# Redesigning a small binder against a Bdelloidea MAP kinase

The target is a mitogen-activated protein kinase from Bdelloidea, possibly a single domain of it. Every structure here, and every statement about how well a design binds, is computed and not measured in a lab.

Target sequence: MATDANTDQTQWHTVTCNGFNFTLPIRYKDPDHIGQGAFGSVIRATDTKTNKQVAIKKIRNPFPSHEHAKRTYRELKLLIHLNQQDTQIVQIYNVFTPDQHVNQFQTLYFILEYYPYDLHQFIKRNKSITEEHIKLIIYSLFRGLKFMHSAGVIHRDLKPSNIGIDDNCNVAVSFTNSTNECKI
Starting binder: DDDDDDDFDRRDIAKVILMMFQAFLKLAKENGGDDDAEEFIEDAADLFLKVAAASGDEELLEAFLQ

In silico complex, binder last:
Amino acid sequence: MATDANTDQTQWHTVTCNGFNFTLPIRYKDPDHIGQGAFGSVIRATDTKTNKQVAIKKIRNPFPSHEHAKRTYRELKLLIHLNQQDTQIVQIYNVFTPDQHVNQFQTLYFILEYYPYDLHQFIKRNKSITEEHIKLIIYSLFRGLKFMHSAGVIHRDLKPSNIGIDDNCNVAVSFTNSTNECKI
Amino acid sequence: DDDDDDDFDRRDIAKVILMMFQAFLKLAKENGGDDDAEEFIEDAADLFLKVAAASGDEELLEAFLQ
Repeated sequence: MATDANTDQTQWHTVTCNGFNFTLPIRYKDPDHIGQGAFGSVIRATDTKTNKQVAIKKIRNPFPSHEHAKRTYRELKLLIHLNQQDTQIVQIYNVFTPDQHVNQFQTLYFILEYYPYDLHQFIKRNKSITEEHIKLIIYSLFRGLKFMHSAGVIHRDLKPSNIGIDDNCNVAVSFTNSTNECKI
Repeated sequence: DDDDDDDFDRRDIAKVILMMFQAFLKLAKENGGDDDAEEFIEDAADLFLKVAAASGDEELLEAFLQ
């Protein structure tokens, strides 16, 4: 029935996390709710093709007005513009909608690099952070800023809660909640 | 797959940009578009063409031109 059409097409499944449905490509498994963003939920999932965890941001009703539509588009365009490895910027891996027609276009999903902590949380946890770790974090942030400036982007709302960090002190700047503070 | 960019699929991204372009067109026509809406429509069309050309998927390009 859908076999021939399914050779080059993504297979989908739907999971419910915290009362919200997520219709995802089947490569994303083991979803777990990690927070509420403005206007939507963020989950963590395992990408079985890369064996890495990803963050999946659900954006409901991305076009309720010109202002929201502009913000959504600018976020995507910014992430595509900055898409490069080793840049200290939270990378977008993919974007999709399960909606097939513009009249049904109510949901957009961003697939993003996952960082388990933000820098604010990381500092407060009183881990035995060495001076060398602090230097690496600051150096990495300057690398991210340099990359953004070289790409013509200015971040005007950089703060610890917009900086992701993992257990290995890998650091990345997030743009997902700050797009109207950036200029291309 | 011949492409080594498993974490960034240009074909899927181009499809979403096309959907967003169509949504901007609809929003501009139904709500009395302003210059800002028209600017975003043109910008989205340009981004779609760049991403779709890089993907090599000629069906996406033909769908847009219709």

## 1. M20F + A44P

M20F + A44P is expected to improve binding, so both changes are carried forward into the working design.

Position 20 sits on the binder's first helix. There M20 lies against the target's F63, T72, Y73, L76 and F105, and F20 keeps all five and adds L108. Position 44, on the second helix, touches Y73 as alanine and still does as proline. Next to it, the binder's D43 loses its backbone H-bond to Y73, while E39 gains a salt bridge with R74. A likely reason for the gain is that a flat aromatic ring suits a pocket already rich in aromatic and greasy side chains, though the two changes are not tested apart.

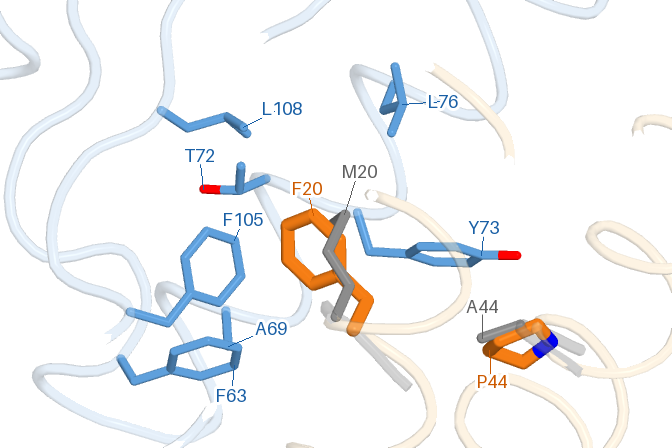
Close-up of M20F + A44P, with the old side chains in gray, the new ones in orange and the target's F63, A69, T72, Y73, L76, F105 and L108 in blue. Only one of the repeated predictions is pictured each time, with dashes for its possible hydrogen bonds; the text goes by what most predictions agree on, which may be fewer bonds.

## 2. A23L + L27F + P44A

The grip of the A23L + L27F + P44A variant on the target is predicted to tighten. All three join the working design, which returns position 44 to alanine.

Positions 23 and 27 are both on the first helix. A23 reaches only the target's F63, while L23 also meets V102 and F105. L27 rests on H66, and F27 covers A69 as well. With alanine back at 44, the backbones of both A44 and D43 form H-bonds to Y73. The price is D7's H-bond to Q85 and E39's salt bridge with R74. The larger side chains probably help by covering more greasy surface, but the trial cannot divide the credit among the three.

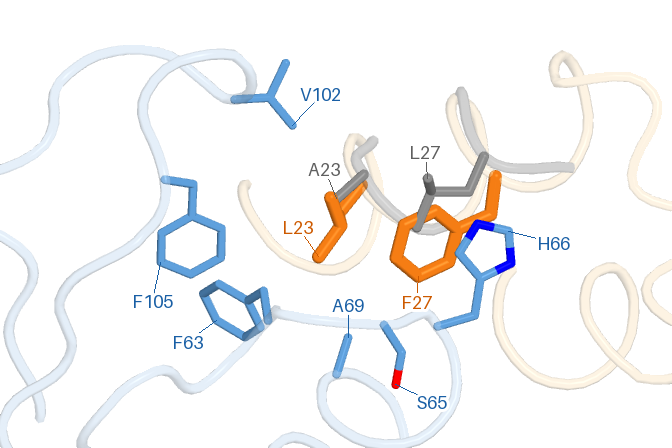
Close-up of A23L + L27F beside the target's F63, S65, H66, A69, V102 and F105.

## 3. F27L + F40Y + A44M

Following F27L + F40Y + A44M, this binder is predicted to bind the target less tightly than the working design, which stays as it was.

F40, on the second helix, packs against the target's K70, Y73 and R74. Y40 keeps the first two and trades its packing on R74 for an H-bond. M44 still touches Y73, but the backbone H-bond that A44 made there is gone. L27 gives up A69 and keeps H66. Around them, the binder's F24 and D43 also lose packing on Y73. The losses gather around that one tyrosine, so methionine may simply be too bulky for the spot alanine fills, though all three changes share the result.

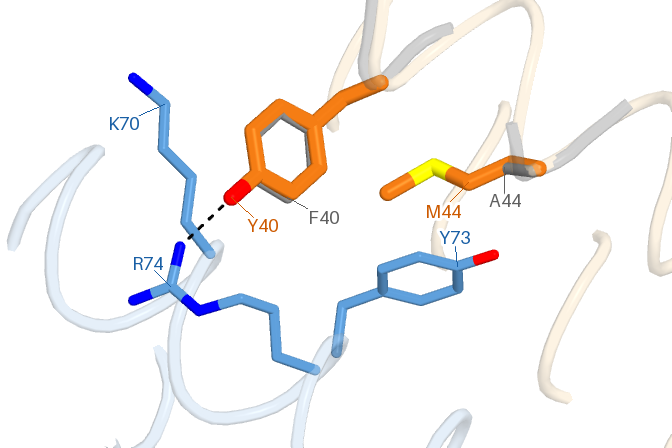
Close-up of F40Y + A44M beside the target's K70, Y73 and R74.

## 4. I13S + F24M + E30Q

Looked at I13S + F24M + E30Q today. Predicted call: greatly reduces binding. The working design is unchanged.

All three positions are on the first helix. I13 packs on the target's I80, N94 and V95, whereas S13 only grazes N94 and V95. F24 covers A69, K70 and Y73, and M24 lets go of all three to rest on H66. E30 makes little contact to begin with, and Q30 makes nothing lasting. A small polar serine and a ring-less methionine probably both cover the target less well, but the trial does not say which costs more.

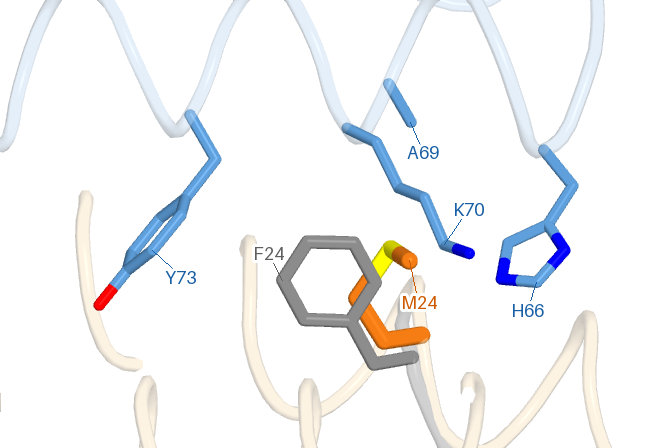
Close-up of F24M beside the target's H66, A69, K70 and Y73.

## 5. F8T + L23F + F27T

For F8T + L23F + F27T, the model expects binding to fall. None of the three is kept.

F8 lies in the loop ahead of the first helix, against the target's I80, N83 and I92. T8 holds none of them reliably. F23 gains A69 but loses F105, so a bigger side chain here does not mean more contact overall. T27 picks up an H-bond to H66 while losing A69. The clearest loss is at position 8, where threonine is probably too small and too polar to cover the two isoleucines.

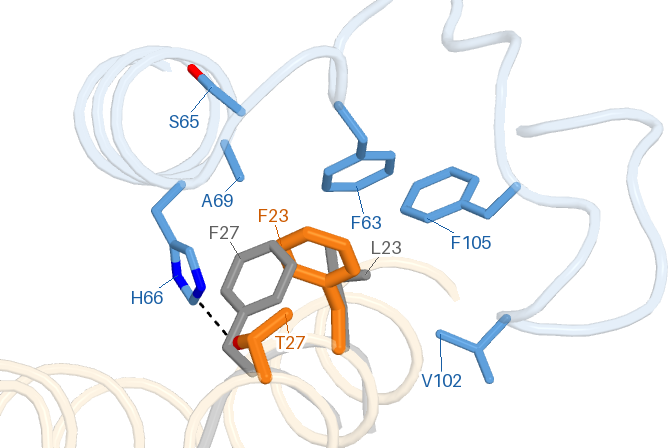
Close-up of L23F + F27T beside the target's F63, S65, H66, A69, V102 and F105.

## 6. F24I + E30H

F24I + E30H is expected to weaken binding severely, and the working design stands.

In the working design F24 covers the target's A69, K70 and Y73, and E30 sits near H66. With I24 and H30 in place, the prediction no longer settles on a way for the binder to dock, so there are no new contacts worth reading. Isoleucine is greasy but has no aromatic ring, which may matter beside Y73. H30 could share the blame, since the two changes arrive together.

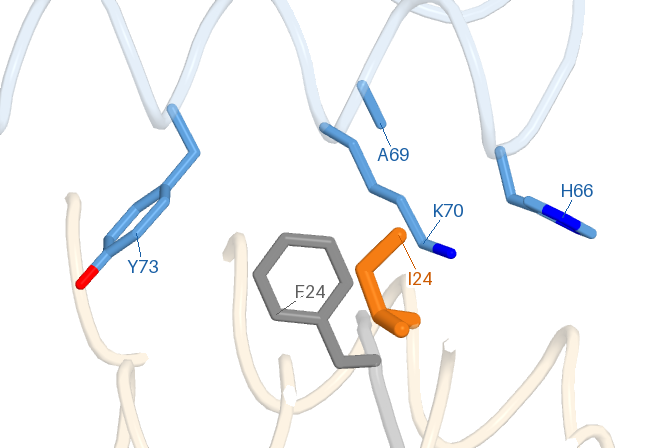
Close-up of F24I beside the target's H66, A69, K70 and Y73.

## 7. D9E + L23E + K26L

The grip of the D9E + L23E + K26L variant on the target is predicted to loosen, so the working design carries on without these changes.

D9, in the leading loop, pairs backbone to backbone with the target's Y93. E9 loses that pairing and packs on N94 instead. On the first helix, E23 keeps F63 but drops V102 and F105, and L26 loses the H-bond K26 makes to N103. A charged glutamate is a poor match for the greasy surroundings of position 23, which probably accounts for part of the drop.

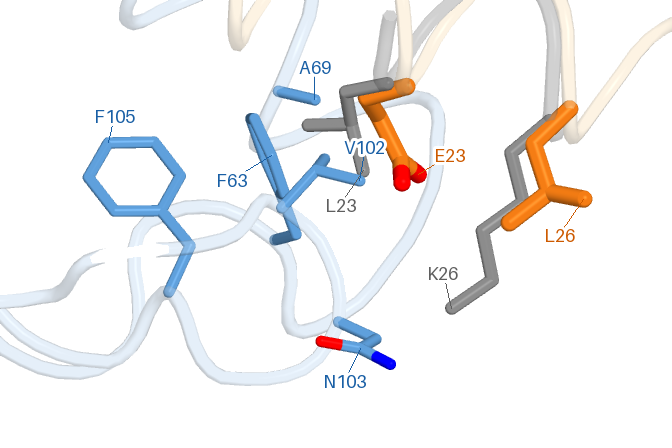
Close-up of L23E + K26L beside the target's F63, A69, V102, N103 and F105.

## 8. D7L + L23V

Following D7L + L23V, this binder is predicted to bind the target less tightly than the working design, which is kept.

D7, in the leading loop, forms a salt bridge with the target's K52 and packs on Y93. L7 cannot form the salt bridge and only brushes Y93. V23, on the first helix, keeps all three of leucine's partners: F63, V102 and F105. Farther off, the binder's F8 loses I92, F20 loses F105 and F27 loses A69. The contacts do not show which change sets off these scattered losses.

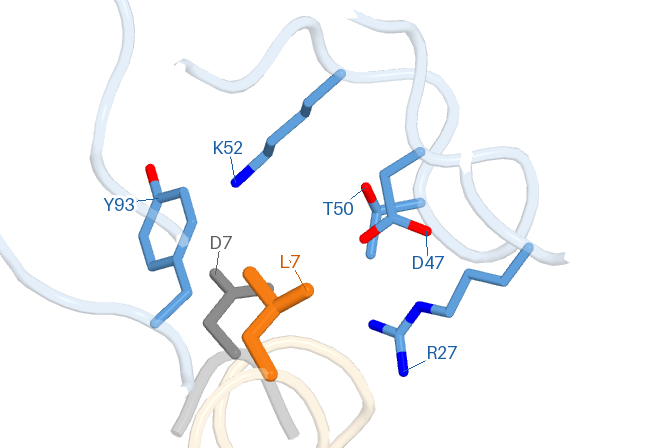
Close-up of D7L beside the target's R27, D47, T50, K52 and Y93.

## 9. D12N + Q22W + F27L

Looked at D12N + Q22W + F27L today. Predicted call: does next to nothing to binding. The working design stays as it is.

D12, near the start of the first helix, makes an H-bond to the target's N94. N12 keeps it and adds another to the backbone of V95. W22 touches V102 just as Q22 does, so its extra size gains no new partner. L27 keeps H66 and loses A69. Asparagine is polar like aspartate, which probably explains why the link to N94 survives without the charge.

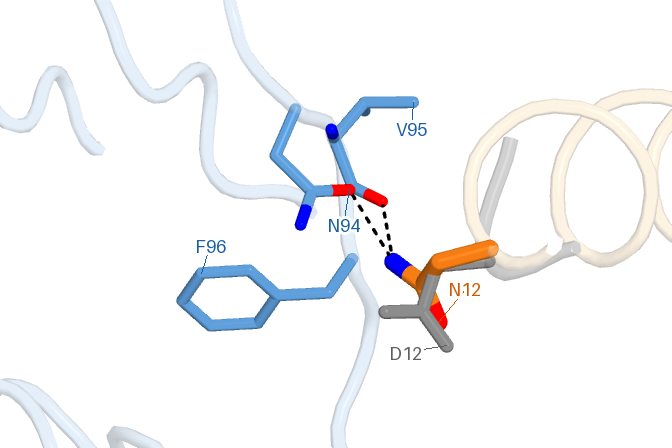
Close-up of D12N beside the target's N94, V95 and F96.

## 10. F20D + D36T + L47D

For F20D + D36T + L47D, the model expects binding to fall steeply. All three changes are dropped.

F20, on the first helix, sits among the target's F63, T72, Y73, L76, F105 and L108. L47, on the second, packs on Y73, K77 and I80, and D36, in the loop between the helices, forms a salt bridge with K70. With all three replaced, the prediction finds no dependable placement for the binder. Putting a negative charge into the mostly greasy pocket around position 20 is a likely contributor, but the trial does not separate it from the other two.

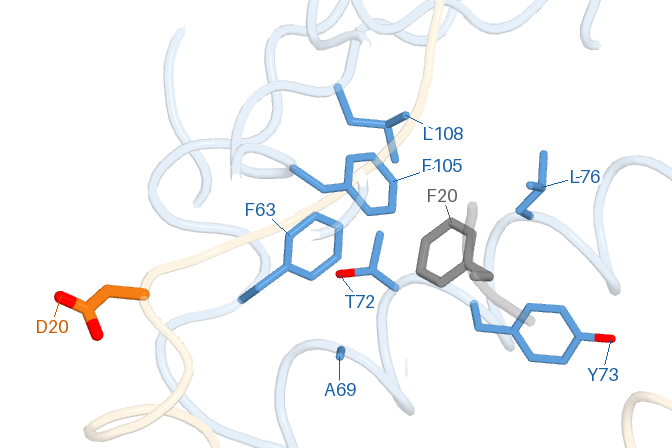
Close-up of F20D, laid onto the earlier design's pose, beside the target's F63, A69, T72, Y73, L76, F105 and L108.

## 11. D4W + D6P + I13A

D4W + D6P + I13A is expected to improve binding, and all three changes enter the working design.

D4 and D6, in the leading loop, have no lasting contact with the target. W4 packs on I80 and N83 and makes an H-bond to the backbone of I80, while P6 packs on Q85. Between them, D5 gains a backbone H-bond to N83. On the first helix, A13 gives up I80 and N94 and only skims V95. The gain probably comes from the loop, where a large aromatic side chain now covers surface that an aspartate left bare.

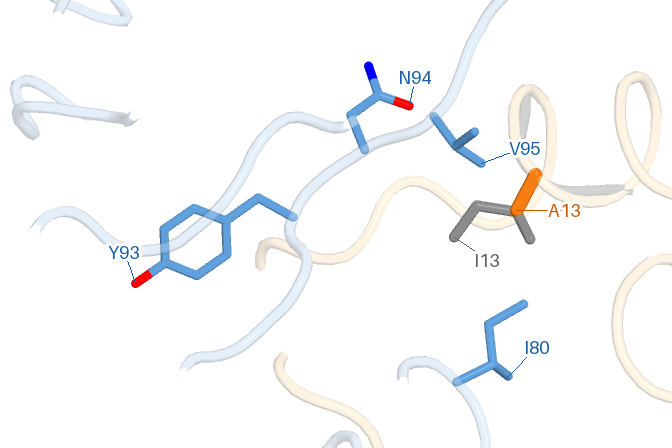
Close-up of I13A beside the target's I80, Y93, N94 and V95.

## 12. D7I + D12I + F20H

The grip of the D7I + D12I + F20H variant on the target is predicted to loosen dramatically. The working design is untouched.

I7 keeps the target's Y93 but loses T50 and the salt bridge with K52. I12 swaps its H-bond to N94 for packing on F96. H20 holds F63, Y73 and F105 but lets go of T72, L76 and L108. The binder's W4 also loses every contact it had. Histidine is smaller and more polar than phenylalanine, so it probably fills the pocket around position 20 less well, with the other two changes adding an unknown share.

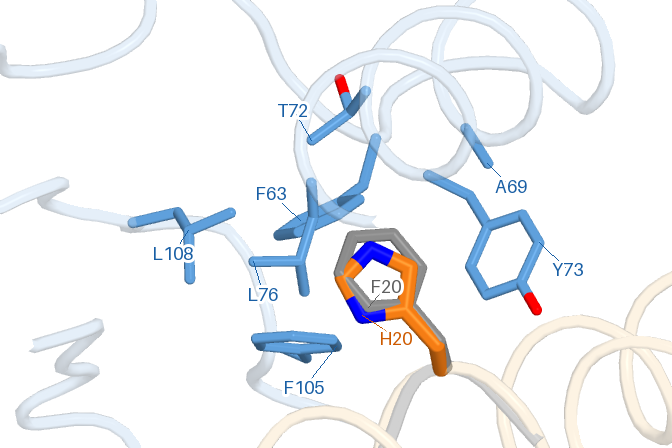
Close-up of F20H beside the target's F63, A69, T72, Y73, L76, F105 and L108.

## 13. D12A + F40H + L47S

Following D12A + F40H + L47S, this binder is predicted to bind the target far less tightly than the working design, which remains in place.

A12 loses the H-bond to the target's N94. On the second helix, H40 keeps K70 and makes an H-bond to R74 but leaves Y73. S47 makes an H-bond to Y73 and loses K77 and I80. So two greasy side chains give way to polar ones that gain H-bonds yet cover less of the target, which probably makes for a poor exchange.

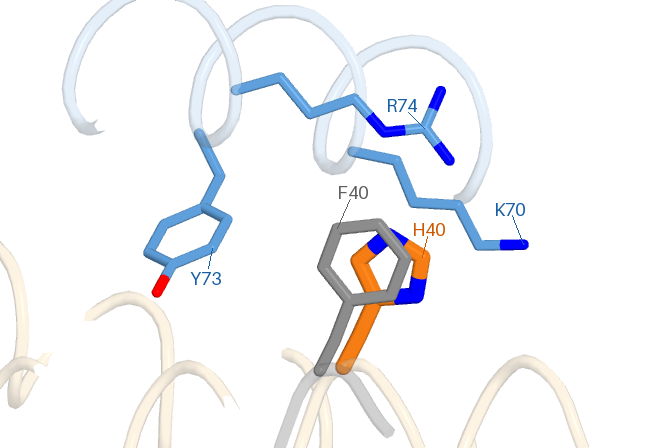
Close-up of F40H beside the target's K70, Y73 and R74.

## 14. F8K + E30D

Looked at F8K + E30D today. Predicted call: cuts binding heavily. Neither change is kept.

F8 packs on the target's I80, N83, I92 and Y93. K8 leaves them all and makes an H-bond to T10 instead. The binder's W4 also comes away from I80 and N83 and ends up against Y93. On the first helix, the shorter D30 loses the H-bond that E30 makes to H66. A charged lysine is unlikely to settle against isoleucines, which probably explains why the loop lets go there.

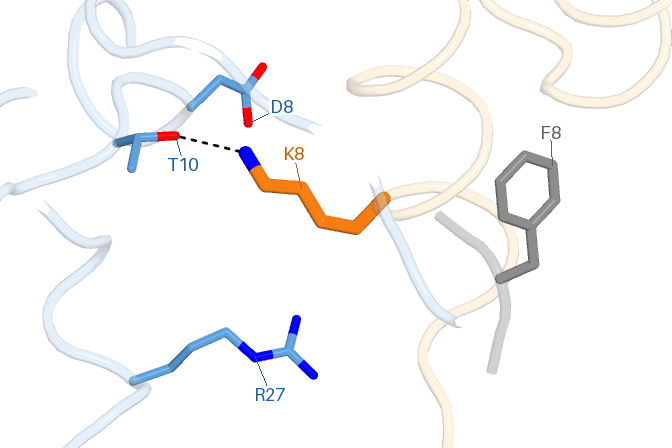
Close-up of F8K, with the old binder laid onto the new pose, beside the target's D8, T10 and R27.

## 15. F27H + D43I

For F27H + D43I, the model expects binding to drop a long way, and the working design holds its place.

D43, on the second helix, is tied to the target's Y73 by H-bonds from both its side chain and its backbone, and to K77 by a salt bridge. I43 keeps only some packing on Y73. The neighboring A44 loses its backbone H-bond to Y73 as well. H27 keeps H66 but not A69. Isoleucine has no charge to offer K77, which is probably a good part of the loss.

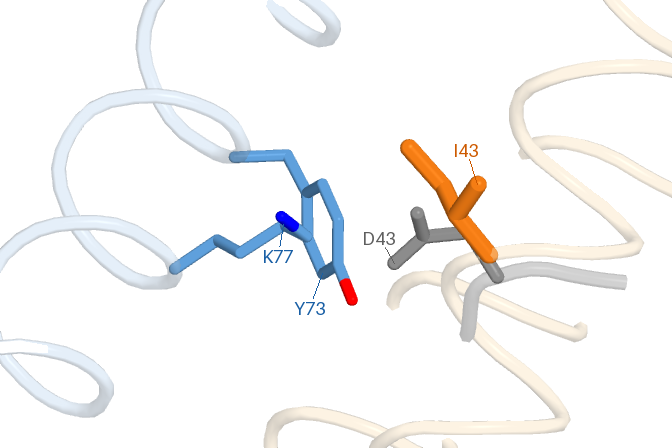
Close-up of D43I beside the target's Y73 and K77.

## 16. D7L + I17L + N31E

D7L + I17L + N31E is expected to leave binding about as it is, so the working design does not change.

L7 loses the salt bridge with the target's K52 but packs on that lysine, and keeps T50 and Y93. L17, on the first helix, stays at the edge of the contact, as I17 does. E31 loses N31's H-bond to H66, though the binder's D34 now packs there. Leucine's greasy bulk probably makes up for the missing charge at position 7.

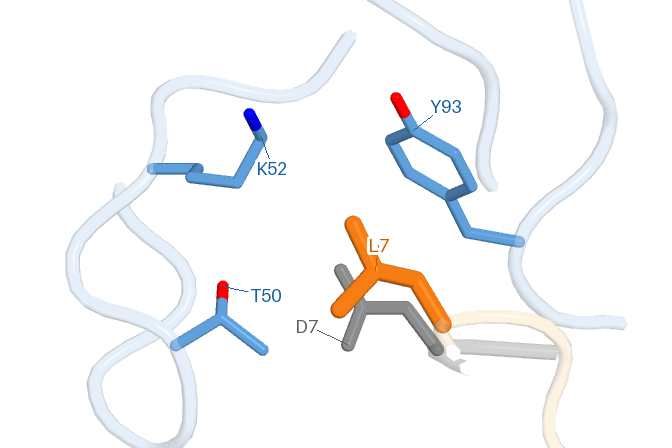
Close-up of D7L beside the target's T50, K52 and Y93.

## 17. M19R + Q22R

The grip of the M19R + Q22R variant on the target is predicted to loosen, and both changes are left out.

M19, on the first helix, packs on the target's H101, V102 and F105. R19 keeps H101 and F105 and adds H-bonds to the backbone of D99, Q100 and H101, but loses V102. R22 also has little left of Q22's contact with V102. The new H-bonds do not pay for the change in the model, perhaps because charged arginines suit the greasy V102 poorly.

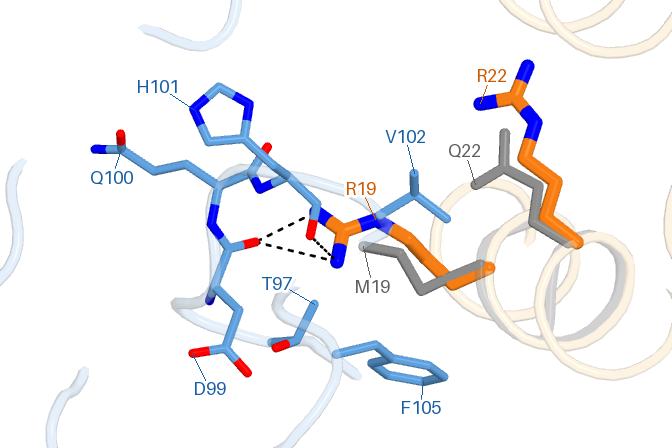
Close-up of M19R + Q22R beside the target's T97, D99, Q100, H101, V102 and F105.

## 18. W4S + M19S + F20M

Following W4S + M19S + F20M, this binder is predicted to bind the target less tightly than the working design, which stays as it was.

S4 loses all of W4's contacts with the target's I80 and N83, and D5's backbone H-bond to N83 goes too. S19 keeps F105 but not H101 or V102. M20 gains A69 and loses L76 and L108. Each change swaps in a side chain that is smaller or lacks a ring, so the shared cause is probably lost coverage.

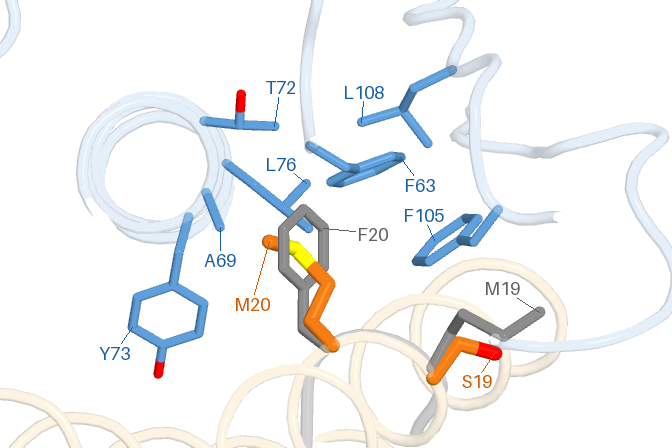
Close-up of M19S + F20M beside the target's F63, A69, T72, Y73, L76, F105 and L108.

## The final design

The best design is the one set by D4W + D6P + I13A, on top of M20F, A23L and L27F, with alanine at 44. It is predicted to bind far better than the starting binder, and its modelled pose is well defined.

Final binder: DDDWDPDFDRRDAAKVILMFFQLFLKFAKENGGDDDAEEFIEDAADLFLKVAAASGDEELLEAFLQ

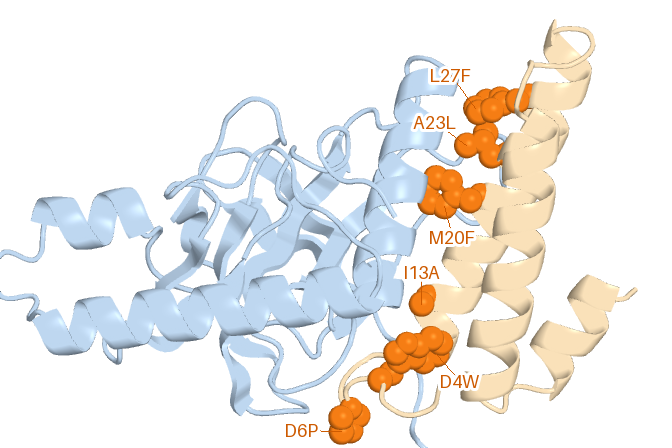
The whole final complex, with the target in pale blue, the binder in pale orange and the side chains that differ from the start as orange spheres.

## What this target wants from a binder

The predictions favor a greasy, partly aromatic first helix. Position 20 is the clearest case: phenylalanine does best in the pocket around F63, Y73 and F105, and designs with methionine, histidine or aspartate there all do worse. Phenylalanine also looks right at 24, where methionine and isoleucine both come with large losses. Leucine suits 23 better than the phenylalanine, valine or glutamate variants, and methionine suits 19 better than arginine or serine. Position 27 wants something greasy, but leucine may serve nearly as well as phenylalanine.

In the leading loop, the predictions favor aromatic side chains at 4 and 8, against I80 and N83. Position 12 wants a polar group for N94, and asparagine seems as good as aspartate. The salt bridge from D7 to K52 looks optional, since leucine there is neutral in one design and part of a weaker one in another.

On the second helix, the predictions favor aspartate at 43 for Y73 and K77, phenylalanine at 40, leucine at 47 and a small alanine at 44.

What to avoid is charge or small polar groups where the target is greasy, and new H-bonds bought by giving up coverage. Most changes are tested in company, so these are leanings, firmest where several variants at one position agree.